Client: How does a minibinder cover a mostly helical surface where nonpolar side chains lie among charges of both signs? The target is orotidine 5'-phosphate decarboxylase from Coxiella burnetii.

Target: MEKPDPKVIVAIDAGTVEQARAQINPLTPELCHLKIGSILFTRYGPAFVEELMQKGYRIFLDLKFYDIPQTVAGACRAVAELGVWMMNIHISGGRTMMETVVNALQSITLKEKPLLIGVTILTSLDGSDLKTLGIQEKVPDIVCRMATLAKSAGLDGVVCSAQEAALLRKQFDRNFLLVTPGIRLETDEKGDQKRVMTPRAAIQAGSDYLVIGRPITQSTDPLKALEAIDKDIKTR

Starting binder: GSSDETEEERRERAARMFLSIFYAVLAEAAQRSGGNLSAQDLRDIHEEAQRIFDEEWAEDEARRNQ

Modelled complex:
């Protein structure tokens, strides 16, 4: 029997393992995958990731590897052998880095090969920062060009916003995965509600997986919040 | 020194130091092995990073209290 493949990836952004376990405890692997970032992974090691996998979760290890090709390939090889479900590398590392990683992962015999996702540009960079780096293109054009490079190098998909997902879905079929963070619920804190991308809207825009953090982990009832999102996504 | 540092700021500084050490140890191990790293190597890298961090953190704390 194949394991469930829910579309929600819950971002665990706790500062300690104790806090992370408290965020995860009310959840269920039938309704979500988990994203673990650099703070928890580097401080608490592969053992914490293995603990979560033993509980039935598939893990997105969000380390955004960026180094010379041999280093990134070695890292990805080790992470793949650990058994993670999804990992990411920076597309800015270049074609050679990405192809070296893809080739390294193809050479390993694994029960399930991890999904390799490219990171386009960091959200902390704006147009001014890009111009300083000698990049004159608009952000949407850069994202499309970087996604094209990632696909040609053999990556399985990219991380992108919901707005970018709509654009990228027009260029790439469903074999190229779109992983979308920044999702808010309609019941979230007041603000510019008209710019909020709901889970259902993001799936309709073309996203394959949604990364959702605080709307679930800081809910008064995280499991109920997760169940509501899962139901909403399944409604067309 | 830096006796005015909050507990949260101290944790963030420690996390950045550990992350830097972890990636440096990882890079060296990848170079020595020609990129042939296993899950066990990743565990060994984490243990080595912890050992180096304990030493460097102790030294950094000592300098800040001078």
């Amino acid at each position: 029997m194949e394991k469930p493949d829910p579309k929600v990836i819950v971002a665990i952004d706790a500062g300690t393992v104790e806090q992370a376990r408290a965020q995860i405890n009310p959840l269920t692997p039938e309704l979500c995958h988990l994203k673990i970032g650099s703070i928890l992974f580097t401080r608490y090691g592969p053992a914490f990731v293995e603990e979560l996998m033993q509980k039935g979760y598939r893990i997105f290890l969000d380390l955004k590897f960026y180094d010379i090709p041999q280093t990134v390939a070695g890292a990805c090889r080790a992470v793949a052998e650990l058994g993670v479900w999804m990992m990411n590398i920076h597309i800015s590392g270049g074609r050679t880095m990405m192809e070296t990683v893809v080739n390294a992962l193809q050479s390993i015999t694994l029960k399930e090969k991890p999904l390799l996702i490219g990171v386009t540009i960091l959200t902390s960079l704006d147009g001014s920062d890009l111009k300083t780096l000698g990049i004159q293109e608009k952000v949407p054009d850069i994202v499309c060009r970087m996604a094209t490079l990632a696909k040609s190098a053999g990556l399985d998909g990219v991380v992108c916003s919901a707005q970018e997902a709509a654009l990228l879905r027009k260029q790439f079929d469903r074999n190229f995965l779109l992983v979308t963070p920044g999702i808010r619920l309609e019941t979230d804190e007041k603000g510019d509600q008209k710019r909020v991308m709901t889970p259902r809207a993001a799936i309709q825009a073309g996203s394959d997986y949604l990364v959702i953090g605080r709307p679930i982990t800081q809910s008064t009832d995280p499991l109920k919040a997760l169940e509501a999102i899962d139901k909403d996504i399944k409604t067309r | 020194g830096s006796s005015d540092e909050t507990e949260e700021e101290r944790r963030e500084r420690a996390a950045r130091m550990f992350l830097s050490i972890f990636y440096a140890v990882l890079a060296e191990a990848a170079q020595r092995s020609g990129g042939n790293l296993s899950a066990q190597d990743l565990r060994d890298i984490h243990e080595e990073a912890q050992r180096i961090f304990d030493e460097e953190w102790a030294e950094d704390e000592a300098r800040r209290n001078q």

Consultant: It must bury nonpolar surface without stranding polar groups away from water. All structures and outcomes here are computed, not measured.

Client: Binder A15 touches target I39, F18 meets target T42 and R43, and A39 meets target E81 and L82. Does A15I+F18N+A39W make the binder stickier?

Consultant: No, it is predicted to be far less sticky, so the start remains the current lead. W39 trades target E81 for E50 and M53, and N18 loses target R43. The binder shifts, perhaps to accommodate tryptophan, though no mutation is isolated.

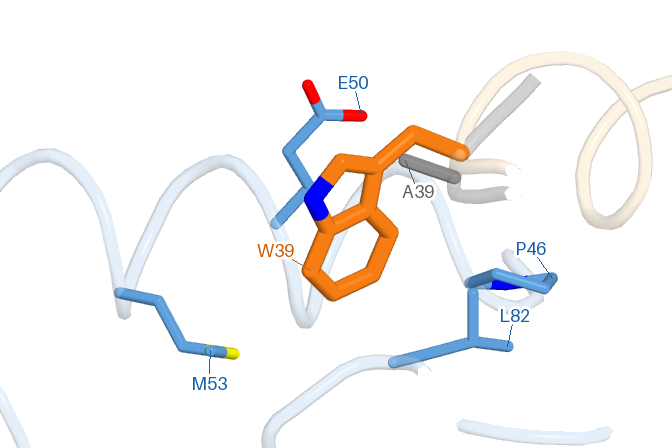
A39W near target P46, E50, M53 and L82, with the old binder overlaid on the new pose (old side chain gray, new orange, target blue). In every panel, a dashed line is a polar contact in that particular model; some don't hold up in repeat predictions, and the text doesn't count them.

Client: Binder R11 and A49 lack steady contacts, and Q50 grazes target R43. Would you expect R11E+A49S+Q50L to destabilise the complex?

Consultant: No, predicted stability stays about the same, and the lead stands. E11 forms a salt bridge with target R43, but competition from water may offset its value.

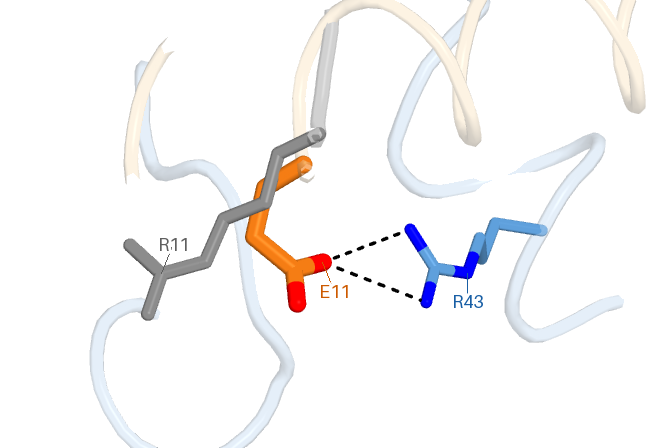
R11E beside target R43.

Client: Binder L19 rests on target T42, A39 on target E81 and L82, and Q50 skims target R43. Would L19I+A39L+Q50L lose grip?

Consultant: No, its modelled grip tightens, making it the current lead. I19 spans target S38, I39 and T42, and binder Y23 gains a hydrogen bond to target S38. L39 and L50 keep the same partners. Fuller nonpolar packing may explain the joint gain.

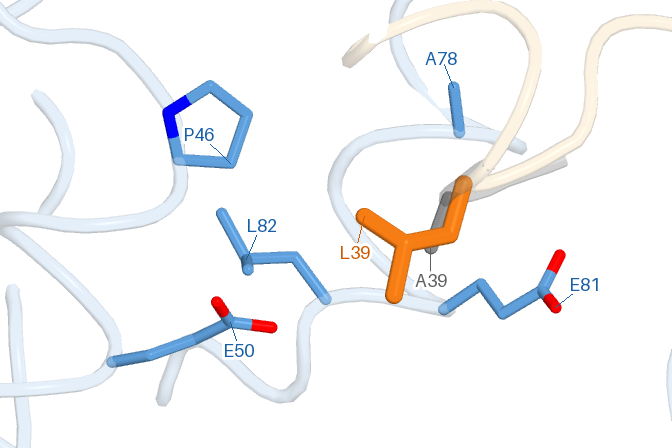
A39L among target P46, E50, A78, E81 and L82.

Client: Binder L26 sits against target A75. Does L26F bind more tightly than the current lead?

Consultant: No, far less tightly by prediction, so it is dropped. No reliable bound arrangement emerges, suggesting that a rigid ring cannot fit where leucine does.

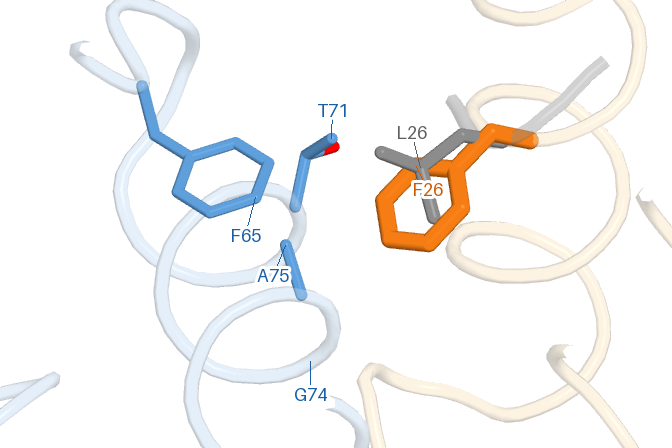
L26F near target F65, T71, G74 and A75.

Client: Binder A24 has no steady partner. In the loop, N36 grazes target R77 and S38 grazes target A78 and E81. Does A24R+N36E+S38N make it stickier?

Consultant: Yes, slightly stickier in the prediction, and it becomes the lead. E36 forms a salt bridge with target R77, a plausible contributor since R24 and N38 add no contacts.

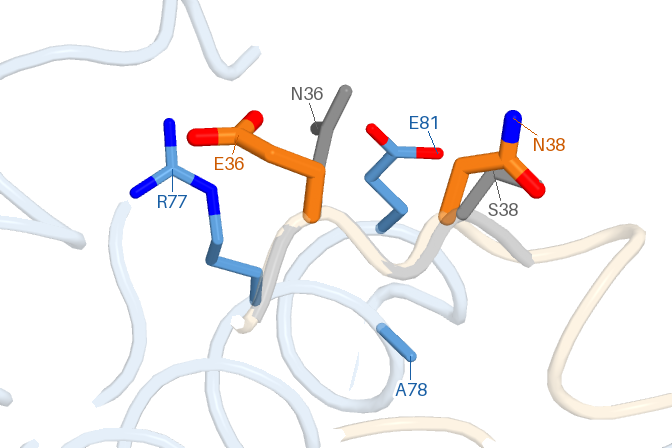
S38N and N36E beside target R77, A78 and E81.

Client: Binder R11, F18 and L37 now touch target G15, R43 and G74, respectively. Would R11S+F18H+L37Y destabilise the complex?

Consultant: Yes, a slight destabilisation is predicted, so the lead stays. Y37 hydrogen-bonds to the target backbone at T71 and A75, but S11 loses contact and binder L42 leaves target F41 and V79. The lost packing may outweigh the new bonds.

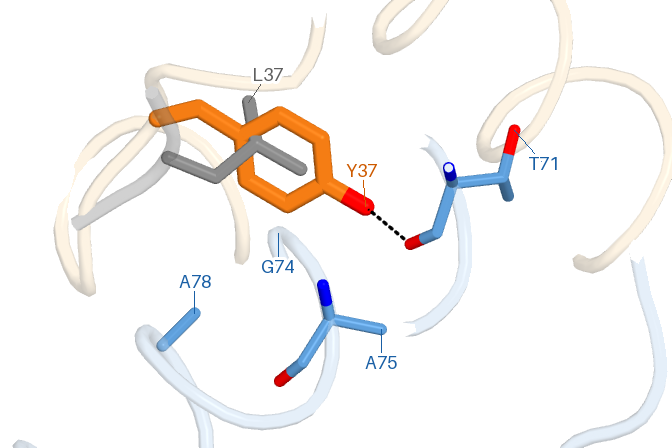
L37Y with target T71, G74, A75 and A78.

Client: Binder N38 skims target A78 and E81, binder R43 pairs with target E50, and H46 hydrogen-bonds to the target backbone at T42, R43 and G45. Would N38K+R43Q+H46D lose grip?

Consultant: Yes, its computed grip loosens sharply, with no dependable placement, and it is discarded. Removing a salt bridge while putting a carboxylate near backbone carbonyls could be responsible.

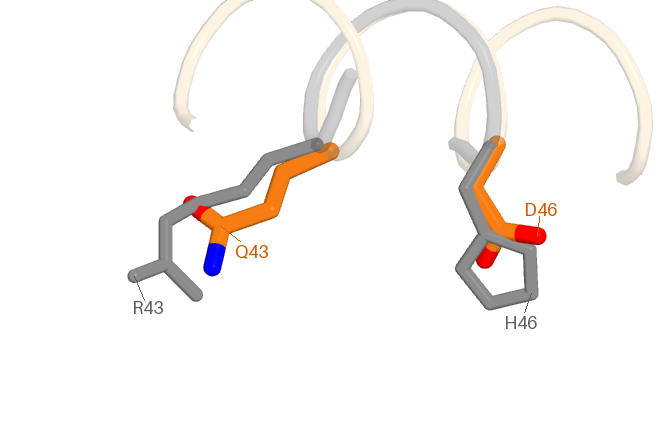
H46D and R43Q, with the old binder overlaid on the new pose and no target residue within drawing range.

Client: Binder Q31 lacks steady contact, G35 brushes target Q70, G74 and R77, and L37 lies on target G74. Does Q31H+G35Y+L37Q bind more tightly?

Consultant: No, predicted binding is much weaker and its geometry uncertain, so the lead holds. The loop may need glycine's flexibility, leucine's packing, or both.

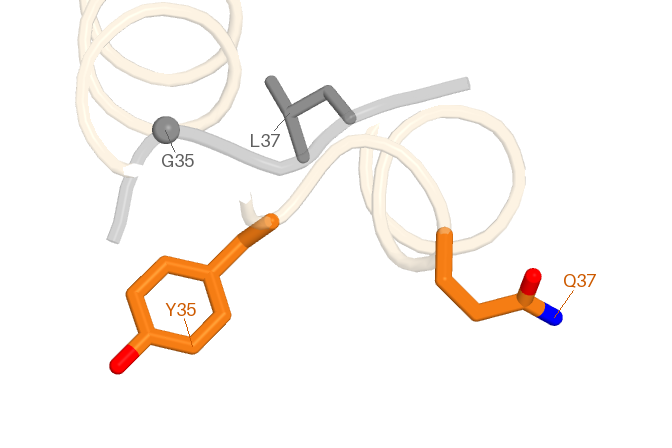
L37Q and G35Y, with the old binder overlaid on the new pose and no target residue near enough to show.

Client: Binder E7, S20 and I52 have no steady target contacts. Does E7P+S20V+I52V make it stickier?

Consultant: No, it is modelled as about equally sticky and is not kept. The replacements also stay off the target, which probably explains the indifference.

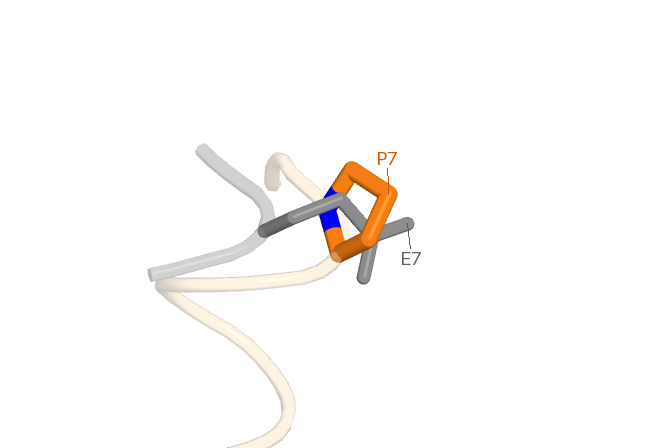
E7P, with no target residue close enough to draw.

Client: Binder G35 brushes target Q70, G74 and R77, L39 meets target E81 and L82, and H46 lies along target T42 through P46. Would G35Y+L39M+H46W destabilise the complex?

Consultant: Yes, severely in the prediction, leaving no trustworthy pose and the lead unchanged. Tryptophan may crowd the target backbone. G35Y also features in a second poor round, though never alone.

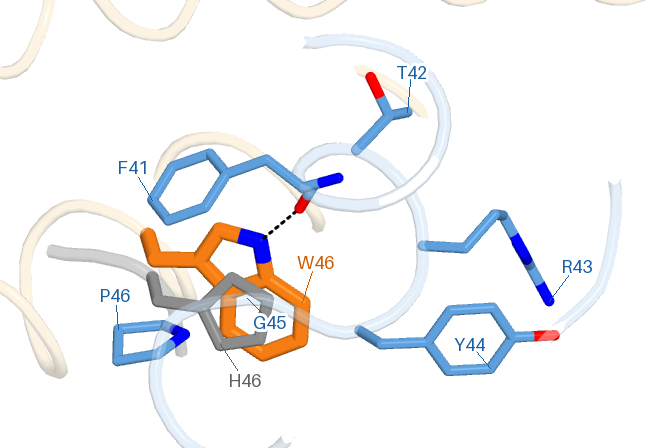
H46W beside target F41 through P46.

Client: Binder Q31 has no steady partner, E36 pairs with target R77, and L39 touches target E81 and L82. Would Q31N+E36Y+L39I lose grip?

Consultant: Yes, its expected grip is far looser, and it is set aside. Without a credible pose, I can only suspect the lost charge pair or isoleucine's branching near the backbone.

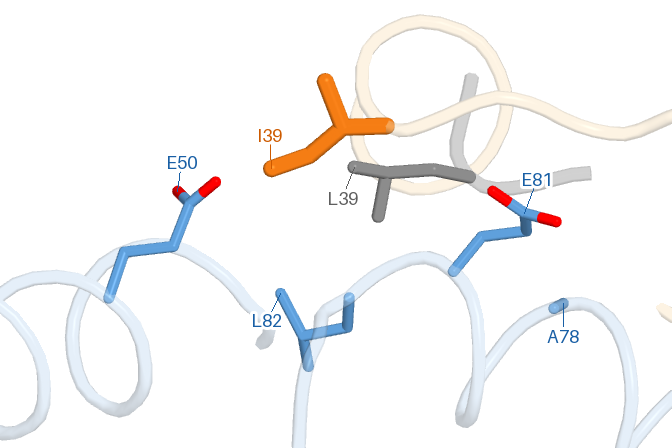
L39I near target E50, A78, E81 and L82.

Client: Binder L42 nestles among target F41, P46, A78 and V79. Does L42V bind more tightly?

Consultant: No, much less tightly as modelled, with no convincing placement, so leucine stays. Valine is probably too short for this hydrophobic patch, and it suits helices less well.

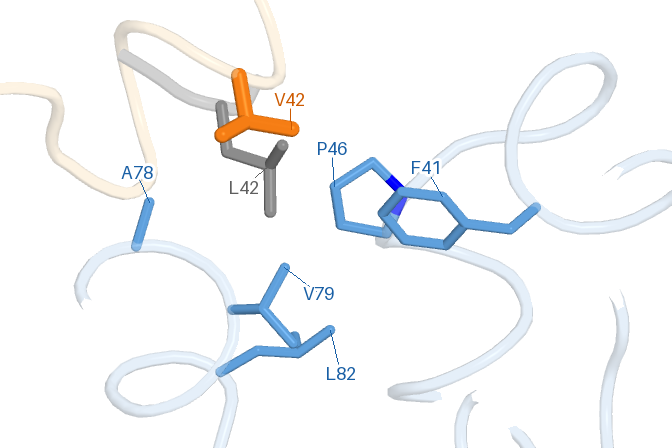
L42V among target F41, P46, A78, V79 and L82.

Client: Binder F18 leans on target R43. Does F18R make it stickier?

Consultant: Yes, it is predicted to be stickier and becomes the current lead. R18 lies against target R43, and binder H46 adds packing with target T42. Neighbouring positive charges should repel, so the contacts don't readily explain the gain.

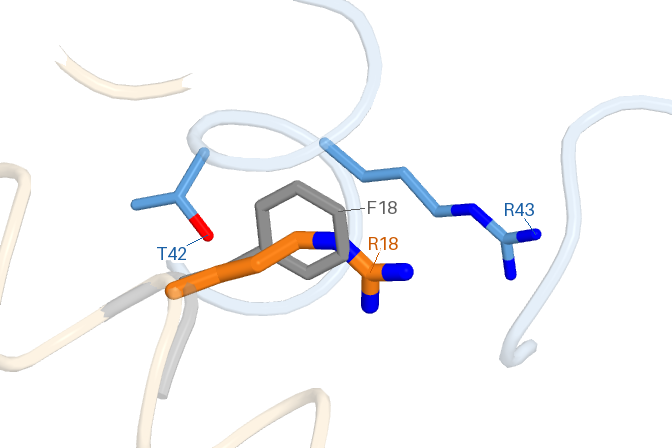
F18R beside target T42 and R43.

Client: Binder E36 pairs with target R77, L42 fills that hydrophobic patch, and H46 bonds to the target backbone. Would you expect E36Q+L42M+H46S to destabilise the complex?

Consultant: No, computed stability is about unchanged, and the lead remains. The salt bridge and histidine's hydrogen bonds disappear, while M42 retains target F41 and A78. New packing of binder L39 on target P46 and binder L50 on target R43 may compensate.

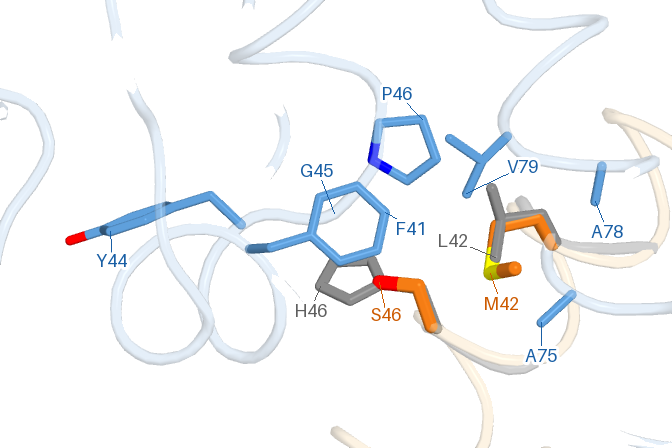
H46S and L42M near target F41, Y44, G45, P46, A75, A78 and V79.

Client: Binder R16 and E55 lack steady contacts, while L39 meets target E81 and L82. Would R16E+L39A+E55P lose grip?

Consultant: Yes, its predicted grip loosens, so it is not carried forward. A39 keeps the same partners, but binder A15 loses target I39. Alanine may bury less surface, or proline may disrupt the second helix.

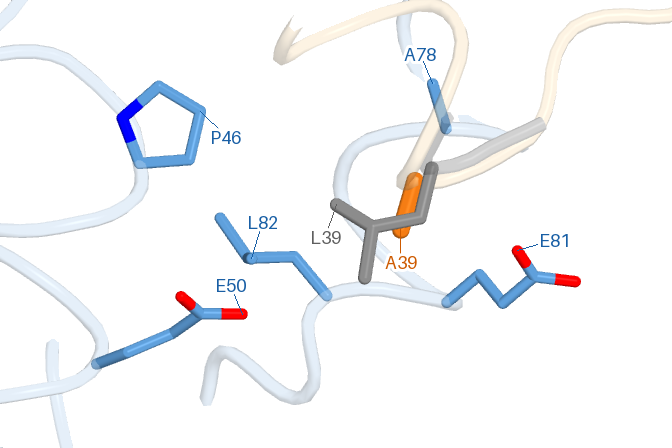
L39A with target P46, E50, A78, E81 and L82.

Client: Binder A30 rests on target T71, Q31 grazes target I68, Q70 and T71, and N38 skims target A78 and E81. Does A30Y+Q31L+N38Y bind more tightly?

Consultant: No, far less tightly by prediction, and the lead stands. Y30 hydrogen-bonds to target Q70 and Y38 meets target R77, but binder I19 loses target I39 and T42. The added bulk may unseat the first helix.

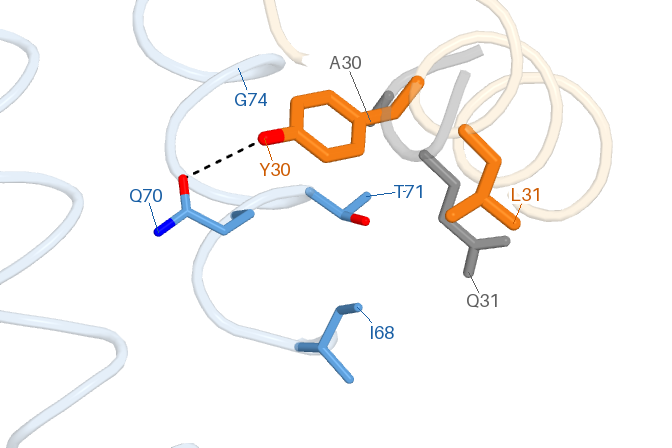
A30Y and Q31L near target I68, Q70, T71 and G74.

Client: Binder R18 touches target R43, A27 brushes target D67 and T71, and L39 meets target E81 and L82. Does R18W+A27S+L39H make it stickier?

Consultant: No, it is modelled as far less sticky and is dropped. W18 and H39 add hydrogen bonds to target T42 and E81, respectively, yet binder L42 loses target F41 and P46. Those bonds seem not to repay the lost packing.

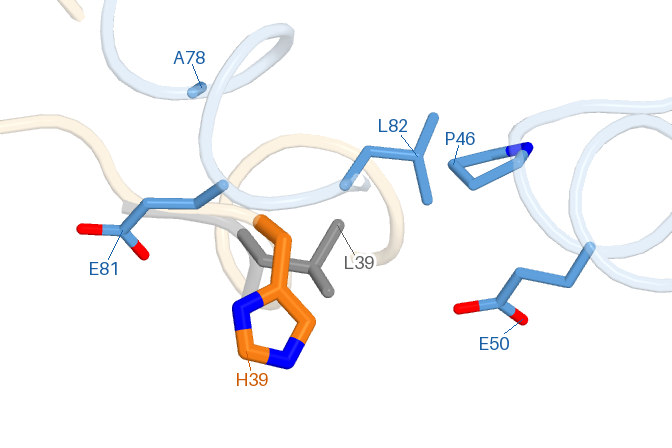
L39H among target P46, E50, A78, E81 and L82.

Client: Which design comes out best?

Consultant: The one carrying F18R+L19I+A24R+N36E+S38N+A39L+Q50L, predicted to bind far better than the start, with a confidently modelled interface: GSSDETEEERRERAARMRISIFYRVLAEAAQRSGGELNLQDLRDIHEEALRIFDEEWAEDEARRNQ

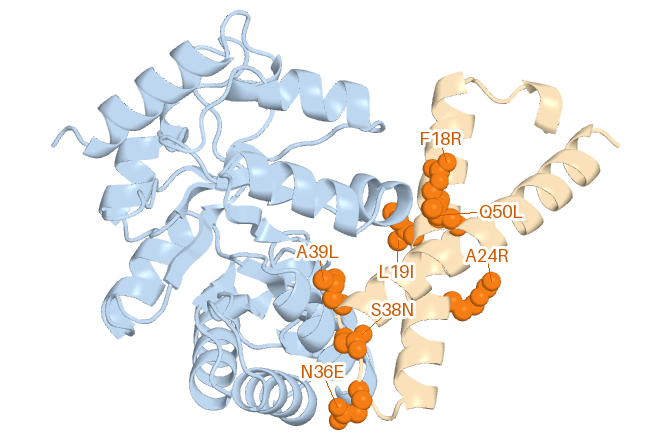
The final complex, with the target pale blue, the binder pale orange and side chains changed from the start as orange spheres.

Client: So what does this target want?

Consultant: The predictions favor closely fitted nonpolar side chains: binder I19 against target I39 and T42, L26 against target F65 and A75, L39 against target L82, and L42 in the patch around target F41. Binder F22 and Y23 add aromatic packing, though neither is varied.

Around these, they favor arginine over phenylalanine at binder position 18 and, tentatively, E36 opposite target R77. Binder R43 pairs with target E50 and H46 bonds to the target backbone, although the polar contacts of E36 and H46 appear replaceable in one combination.

Avoid phenylalanine at binder position 26 and valine at 42. Combined mutations also argue, less directly, against bulky rings at binder positions 30, 35 and 39, and against buying hydrogen bonds at the cost of hydrophobic packing.